Shaping a minibinder for a Streptomyces MftR domain protein

The target, an MftR C-terminal domain-containing protein from Streptomyces: MPGWCPCGAWAAPGWADWTALRRSLDVVIGSYHQDPAEALATTRLIMSTPALCSRQREKQHSWRPLLVRALADRADPPRAGTVALSVKAAAALECLNIALDHWLVSEGESDLVGLLDEAFAALTLP

The starting minibinder, 71 residues long: MKKKKKKKKIKKKIKALKYWKKLYKALIKILAYLYDTGGGNPDKFPEVAPEVNEQYKKDEEVDKQYVKKFQ

The two are predicted to dock like this:
Amino acid sequence: MPGWCPCGAWAAPGWADWTALRRSLDVVIGSYHQDPAEALATTRLIMSTPALCSRQREKQHSWRPLLVRALADRADPPRAGTVALSVKAAAALECLNIALDHWLVSEGESDLVGLLDEAFAALTLP
Amino acid sequence: MKKKKKKKKIKKKIKALKYWKKLYKALIKILAYLYDTGGGNPDKFPEVAPEVNEQYKKDEEVDKQYVKKFQ
């Protein structure tokens, strides 16, 4: 099995960026747990309204360079912005999107943390 | 003129803007976390913060225009 586990830690140094990205998303998940009904109602509004949904995707795309820079700067000297760093940033955001999609289908009943963990684990499946 | 119906549409627009602002604050915390836990250059986040703030201003202005358009 790859180094991913439900505790969100990938043990080997080669997985550090994925672990950091997964842990960084705890901030988003935490806000959903503080007021789940409000989070569900708002997420449903955004996802069911084409203009709002498109705008959210557009913003996530614009955030990618900022995430890539942060990943690059985790090394000293900084790594070059590579295809690999862009994939990591994009995949982390898409894991969140897919976890939220499934969470919405379940009407908020599914475990959002578990869904996000499942999405990240899929990146290591054969 | 039905003030109730217009007020309900305004509330949905405000709700979308508040949600996006909350997500943007989360982005700032995500970036801070990545810098704080990096082995290389943890102090670079203050150097990036102005760029993040400028992206927020651009996004907020565009968000307001998108909200005006949705039904």

The site is mostly helical. The binder's first helix lies along nonpolar target residues, including Ile46, Leu52, Trp63 and Leu67. Its second helix faces the target's positively charged Arg55, Lys59 and Arg69, and the connecting loop meets target residues Asp73 to Asp76.

All structures and binding effects here come from computation, not measurement. Each design makes substitutions in the incumbent, the best binder so far.

Does combining Lys29Glu, Val48Tyr and Val62Leu sacrifice binding strength?

Prediction: No, strength is roughly preserved. Glu29 and Leu62 keep their predecessors' contacts with target Val27 and Arg55. Tyr48 reaches target Leu66 as well as Arg69, but binder Asn41 loses hydrogen bonds to the target's backbone. The incumbent stays.

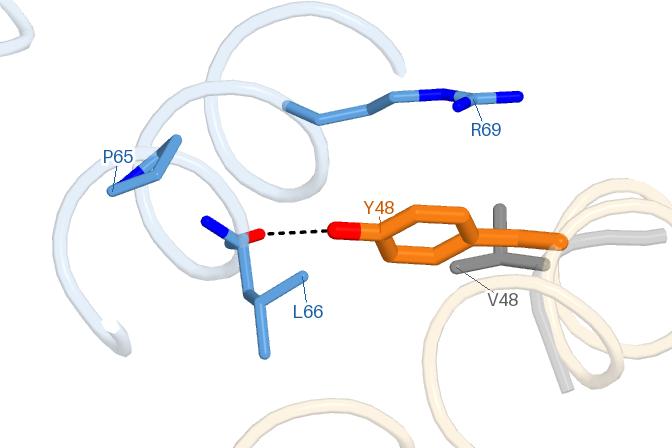
Val48Tyr, with the old side chain gray, the new one orange, and target Pro65, Leu66 and Arg69 blue. In every panel, a dashed line is a polar contact in that particular model; only those that persist from model to model count as bonds in the text.

True or false: would a design with Gly40Leu, Glu51Asp and Phe70Ala outperform the incumbent?

Prediction: False, it would underperform. In the loop, Leu40 trades glycine's backbone hydrogen bond with target Arg74 for packing against Ala75 and Asp76. The shorter Asp51 and Ala70 no longer reach target Leu66 and Thr49, respectively. Any of these losses could contribute.

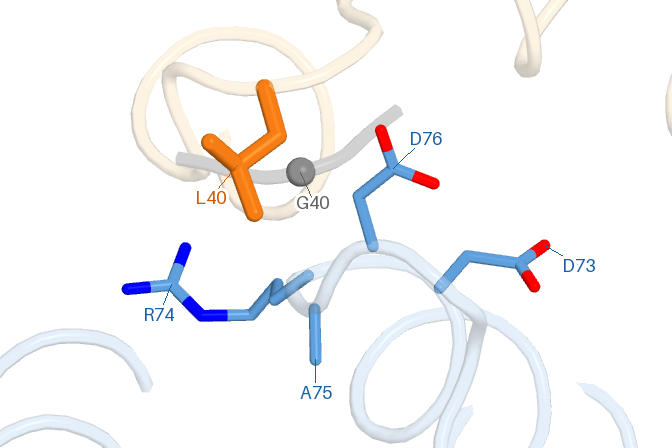
Gly40Leu beside target Asp73, Arg74, Ala75 and Asp76.

Plainly, do Leu23His, Lys29Asn and Tyr66His help or harm binding?

Prediction: They harm it. His23 gains a hydrogen bond to target Gln56, and Asn29 still touches target Val27. In the second helix, however, His66 lacks tyrosine's packing against target Ala51 and its hydrogen bond to Glu58, perhaps because the smaller ring falls short.

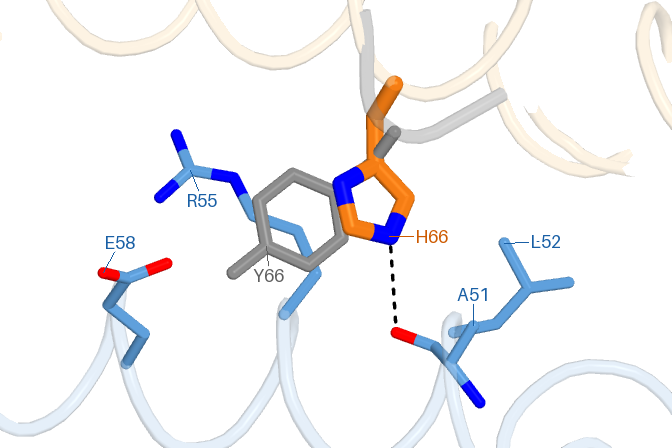
Tyr66His near target Ala51, Leu52, Arg55 and Glu58.

Do Leu27Val, Tyr35Asp and Thr37Tyr cost binding strength?

Prediction: Yes, a great deal. No reliable bound arrangement emerges, so only the old contacts offer clues. Binder Leu27 rests on target Trp63, while binder Tyr35 and Thr37 hydrogen-bond to target Asp73 and Arg74. An aspartate facing Asp73 might be repelled.

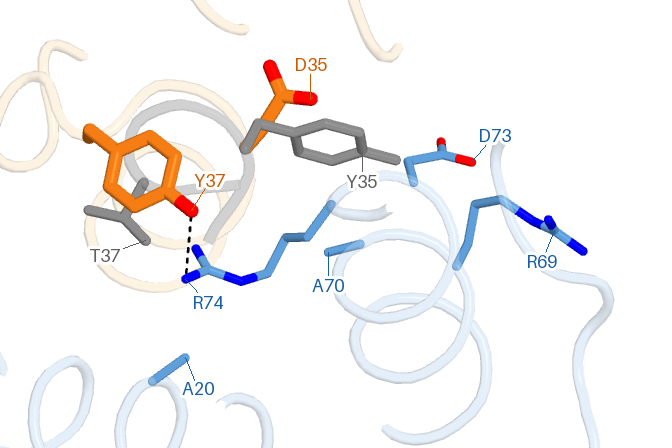
Tyr35Asp and Thr37Tyr with target Ala70, Asp73 and Arg74.

True or false: would Trp20Ile, Leu23Gln and Asn41Met improve on the incumbent?

Prediction: False, the design would do worse. The broad ring of binder Trp20 spans target Ile46, Leu52, Arg55 and Lys59, whereas isoleucine packs only against Leu52. Gln23 merely grazes the target, and Met41 gives up asparagine's hydrogen bonds to the target's backbone.

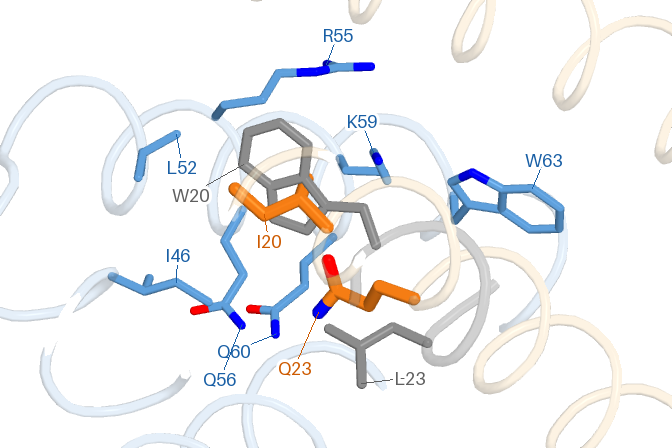
Trp20Ile and Leu23Gln among target Ile46, Leu52, Gln56, Lys59 and Trp63.

Do Tyr33His, Leu34Ala and Val52Ala help binding or hurt it?

Prediction: They hurt it badly, and the binder cannot be placed with confidence. In the incumbent, Tyr33 and Leu34 cover target Ala20, Leu21, Arg23, Ser24 and Ala70, while Val52 hardly touches the target. Smaller side chains plausibly loosen this end of the first helix.

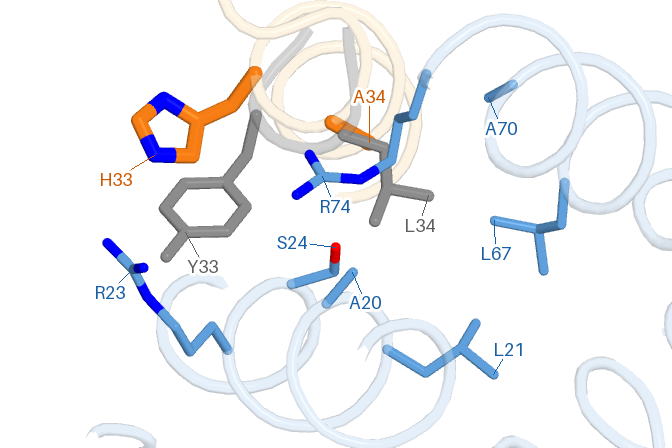
Leu34Ala and Tyr33His with target Ala20, Leu21, Arg23, Ser24 and Ala70.

Do Thr37Ser, Gly38Ala and Glu51Gln sacrifice binding strength?

Prediction: No, strength improves, and this becomes the incumbent. Ser37 keeps the hydrogen bond to target Arg74, and Ala38 adds a backbone one, though neighbouring loop bonds disappear. Gln51 stays against target Leu66 and replaces a salt bridge to Arg69 with a hydrogen bond. Binder Lys44 gains a salt bridge to target Asp76. The loop may sit better, but no single substitution can claim the gain.

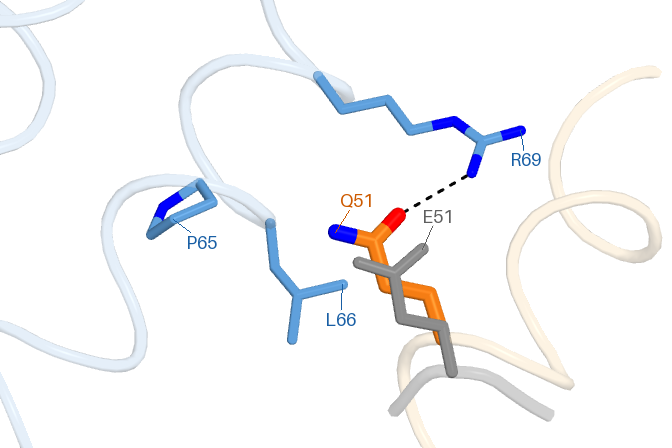
Glu51Gln beside target Pro65, Leu66 and Arg69.

True or false: would Leu27Phe, Asp63Ile and Phe70Tyr beat this new incumbent?

Prediction: False, they would fall short. Phe27 extends from target Trp63 to Leu66 and Leu67, and position 70 has no lasting contact before or after. Uncharged Ile63 forfeits the salt bridges to target Arg55 and Lys59, which may outweigh the added packing.

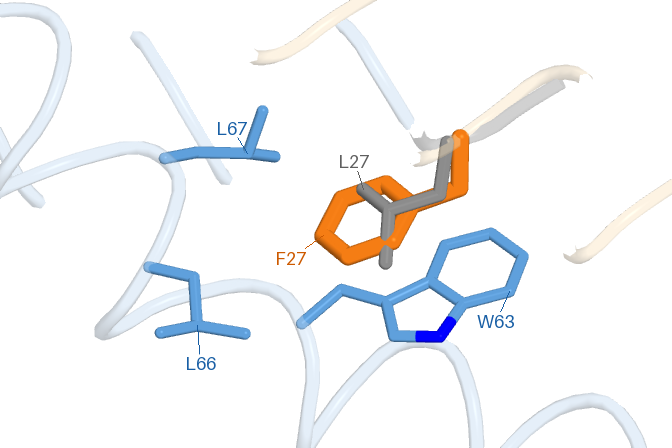
Leu27Phe near target Trp63, Leu66 and Leu67.

Put simply, do Leu23Val, Lys44Arg and Asp63Lys help or harm binding?

Prediction: They harm it greatly. Val23 settles against target Trp63, but Arg44 loses lysine's links to target Ala75 and Asp76. Lys63 replaces the acidic partner of target Arg55 and Lys59 with a charge they probably repel. Binder Trp20 also loses packing.

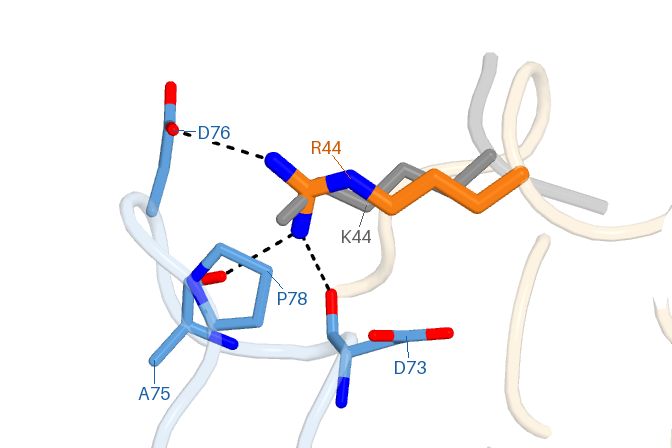
Lys44Arg with target Asp73, Ala75, Asp76 and Pro78.

Is binding strength sacrificed with Gly39Glu, Lys44Arg and Asp63Trp?

Prediction: Yes, severely. Glu39 finds no steady partner, and Arg44 forms its salt bridge with target Asp73 instead of Asp76. Bulky, neutral tryptophan at binder position 63 only brushes target Arg55, so the missing aspartate salt bridges are again a likely cause.

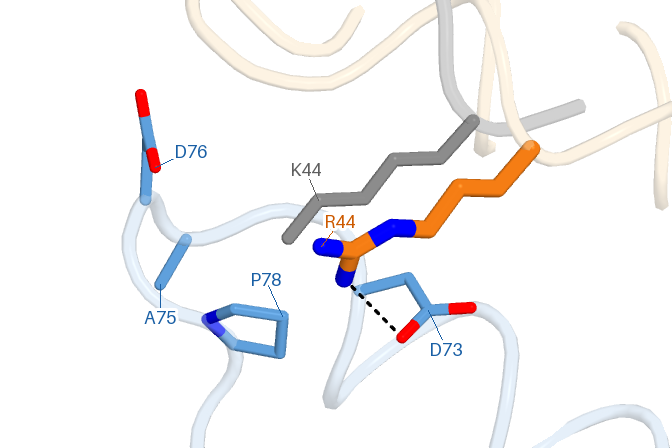
Lys44Arg near target Asp73, Ala75, Asp76 and Pro78.

True or false: would Lys12Tyr, Leu31Lys and Phe70Met outperform the incumbent?

Prediction: False, they would do far worse. Tyr12 retains the contact with target Leu45, and Met70 reaches target Leu52. Lys31 hydrogen-bonds to the backbone of target Leu66 but loses leucine's packing against Leu67. Placing a charge in this greasy patch is probably costly.

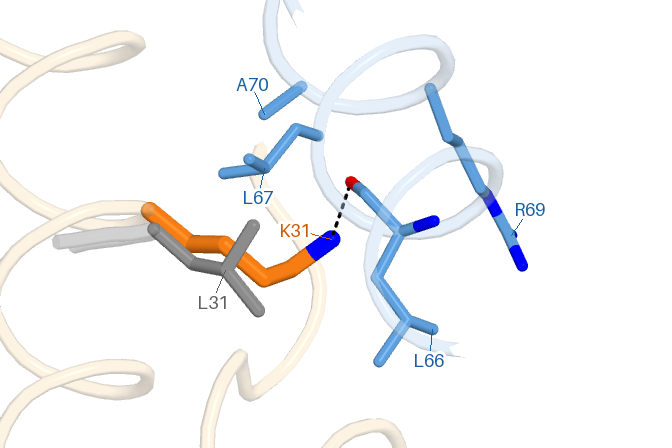
Leu31Lys among target Leu66, Leu67, Arg69 and Ala70.

Plainly, do Tyr24Met, Asp36Lys and Lys44Arg help or harm binding?

Prediction: They help, and all are carried forward. Flexible Met24 lies against target Trp63, where tyrosine has no stable contact, and position 36 remains off the interface. Arg44 keeps lysine's links to target Ala75 and Asp76, adding a hydrogen bond to the Asp73 backbone and packing against Pro78. Lys44Arg also appears in the much poorer designs with Asp63Lys and Asp63Trp, so its own contribution is unclear.

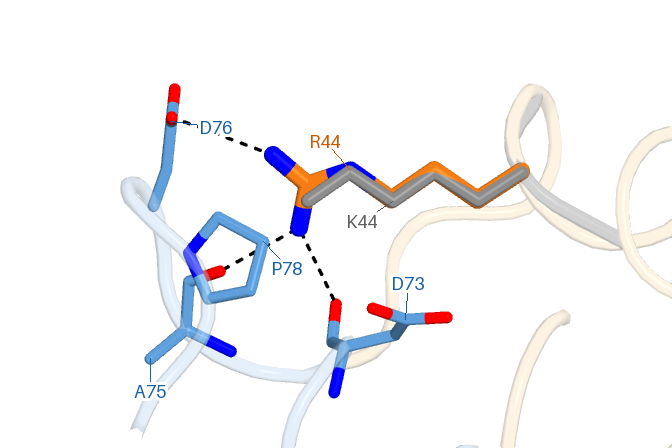
Lys44Arg beside target Asp73, Ala75, Asp76 and Pro78.

Do Ala26Leu, Glu47Ala and Tyr56Ile give up binding strength?

Prediction: No, strength is about the same, and the incumbent stays. The longer Leu26 reaches target Val27, Val28 and Ser31, while positions 47 and 56 remain peripheral. Binder Trp20 loses its hydrogen bond to target Gln56, possibly offsetting the new packing.

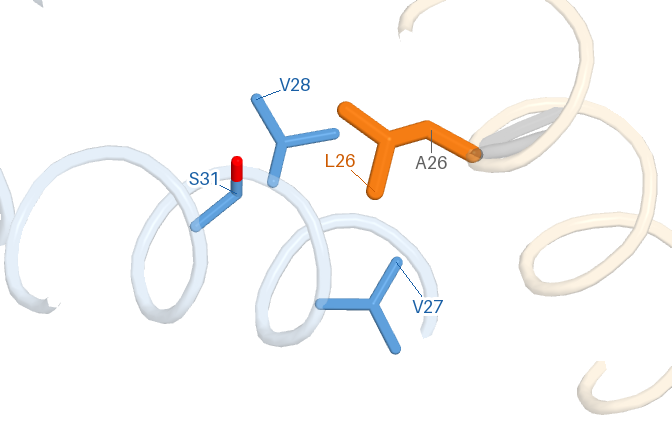
Ala26Leu near target Val27, Val28 and Ser31.

True or false: would Tyr19Lys, Gly39Glu and Arg44Asn give a stronger binder?

Prediction: False, a weaker one. Lys19 keeps tyrosine's target partners, Tyr32, Thr42 and Ile46, though a charged chain may cover them less well than a ring. Glu39 gains a salt bridge to target Arg74, but the short Asn44 loses target Ala75, Asp76 and Pro78.

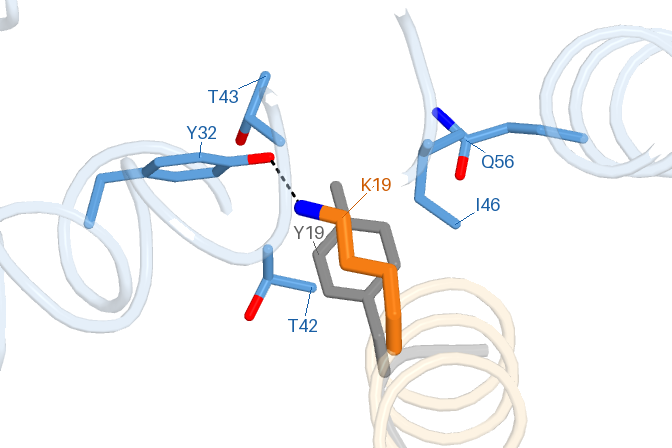
Tyr19Lys with target Tyr32, Thr42 and Ile46.

Do Leu23Glu, Leu34Phe and Val62Asn help binding or harm it?

Prediction: They harm it. Phe34 adds packing against target Leu71 and Arg74 but loses the backbone hydrogen bond to Arg74. Glu23 and Asn62 lose packing against target Trp63 and Arg55, respectively, suggesting that polar side chains suit these spots less well.

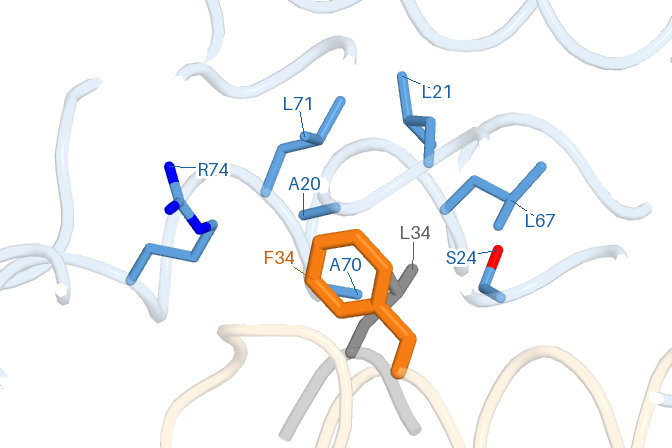
Leu34Phe among target Ala20, Leu21, Ala70, Leu71 and Arg74.

Do Trp20Asp, Val62Tyr and Asp63Tyr sacrifice binding strength?

Prediction: Yes, heavily, and the binder shifts on the target. Asp20 forms a salt bridge with target Arg55, apparently a poor exchange for tryptophan's broad packing. Neither new tyrosine holds a contact, and binder Asp63's salt bridges are gone.

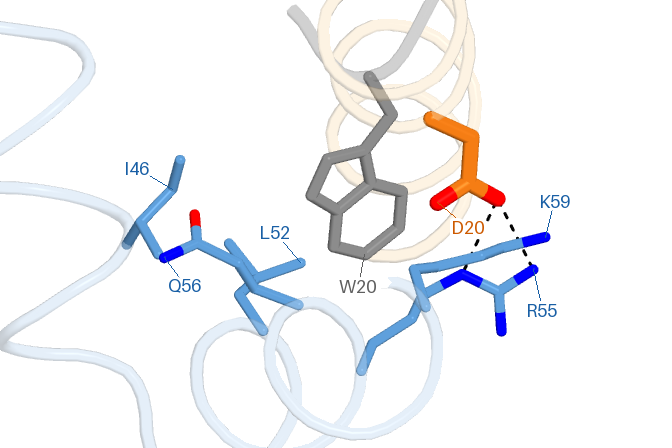
Trp20Asp near target Ile46, Leu52, Arg55, Gln56 and Lys59.

The best design overall carries Tyr24Met, Asp36Lys, Thr37Ser, Gly38Ala, Lys44Arg and Glu51Gln. It has a confidently modelled interface and is predicted to bind better than the start.

Its sequence: MKKKKKKKKIKKKIKALKYWKKLMKALIKILAYLYKSAGGNPDRFPEVAPQVNEQYKKDEEVDKQYVKKFQ

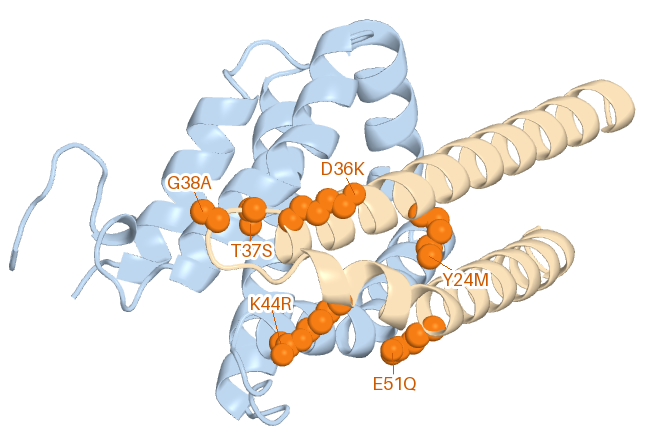
The final complex, with the target pale blue, the binder pale orange and side chains that differ from the start as orange spheres.

Because the substitutions come in groups, the lessons for individual positions are inferences. Along the binder's first helix, the predictions favor aromatic and nonpolar side chains: Tyr19 and Trp20 around target Ile46; Leu23, Met24, Leu27 and Leu31 across target Trp63, Leu66 and Leu67; and Tyr33, Leu34 and Tyr35 at the helix's end.

Beyond that helix, they favor mostly polar contacts. Small residues at binder positions 37 and 38 hydrogen-bond to target Arg74, a long positive side chain at 44 reaches target Asp73 and Asp76, and glutamine at 51 meets target Leu66 and Arg69. Binder Asp63 pairs with target Arg55 and Lys59, and every design that replaces it fares worse.

The predictions argue against removing that aspartate, shrinking binder Trp20 or Leu34, or putting a charge at binder position 31 or 35. Extra packing elsewhere does not appear to make up for losing a well-matched contact.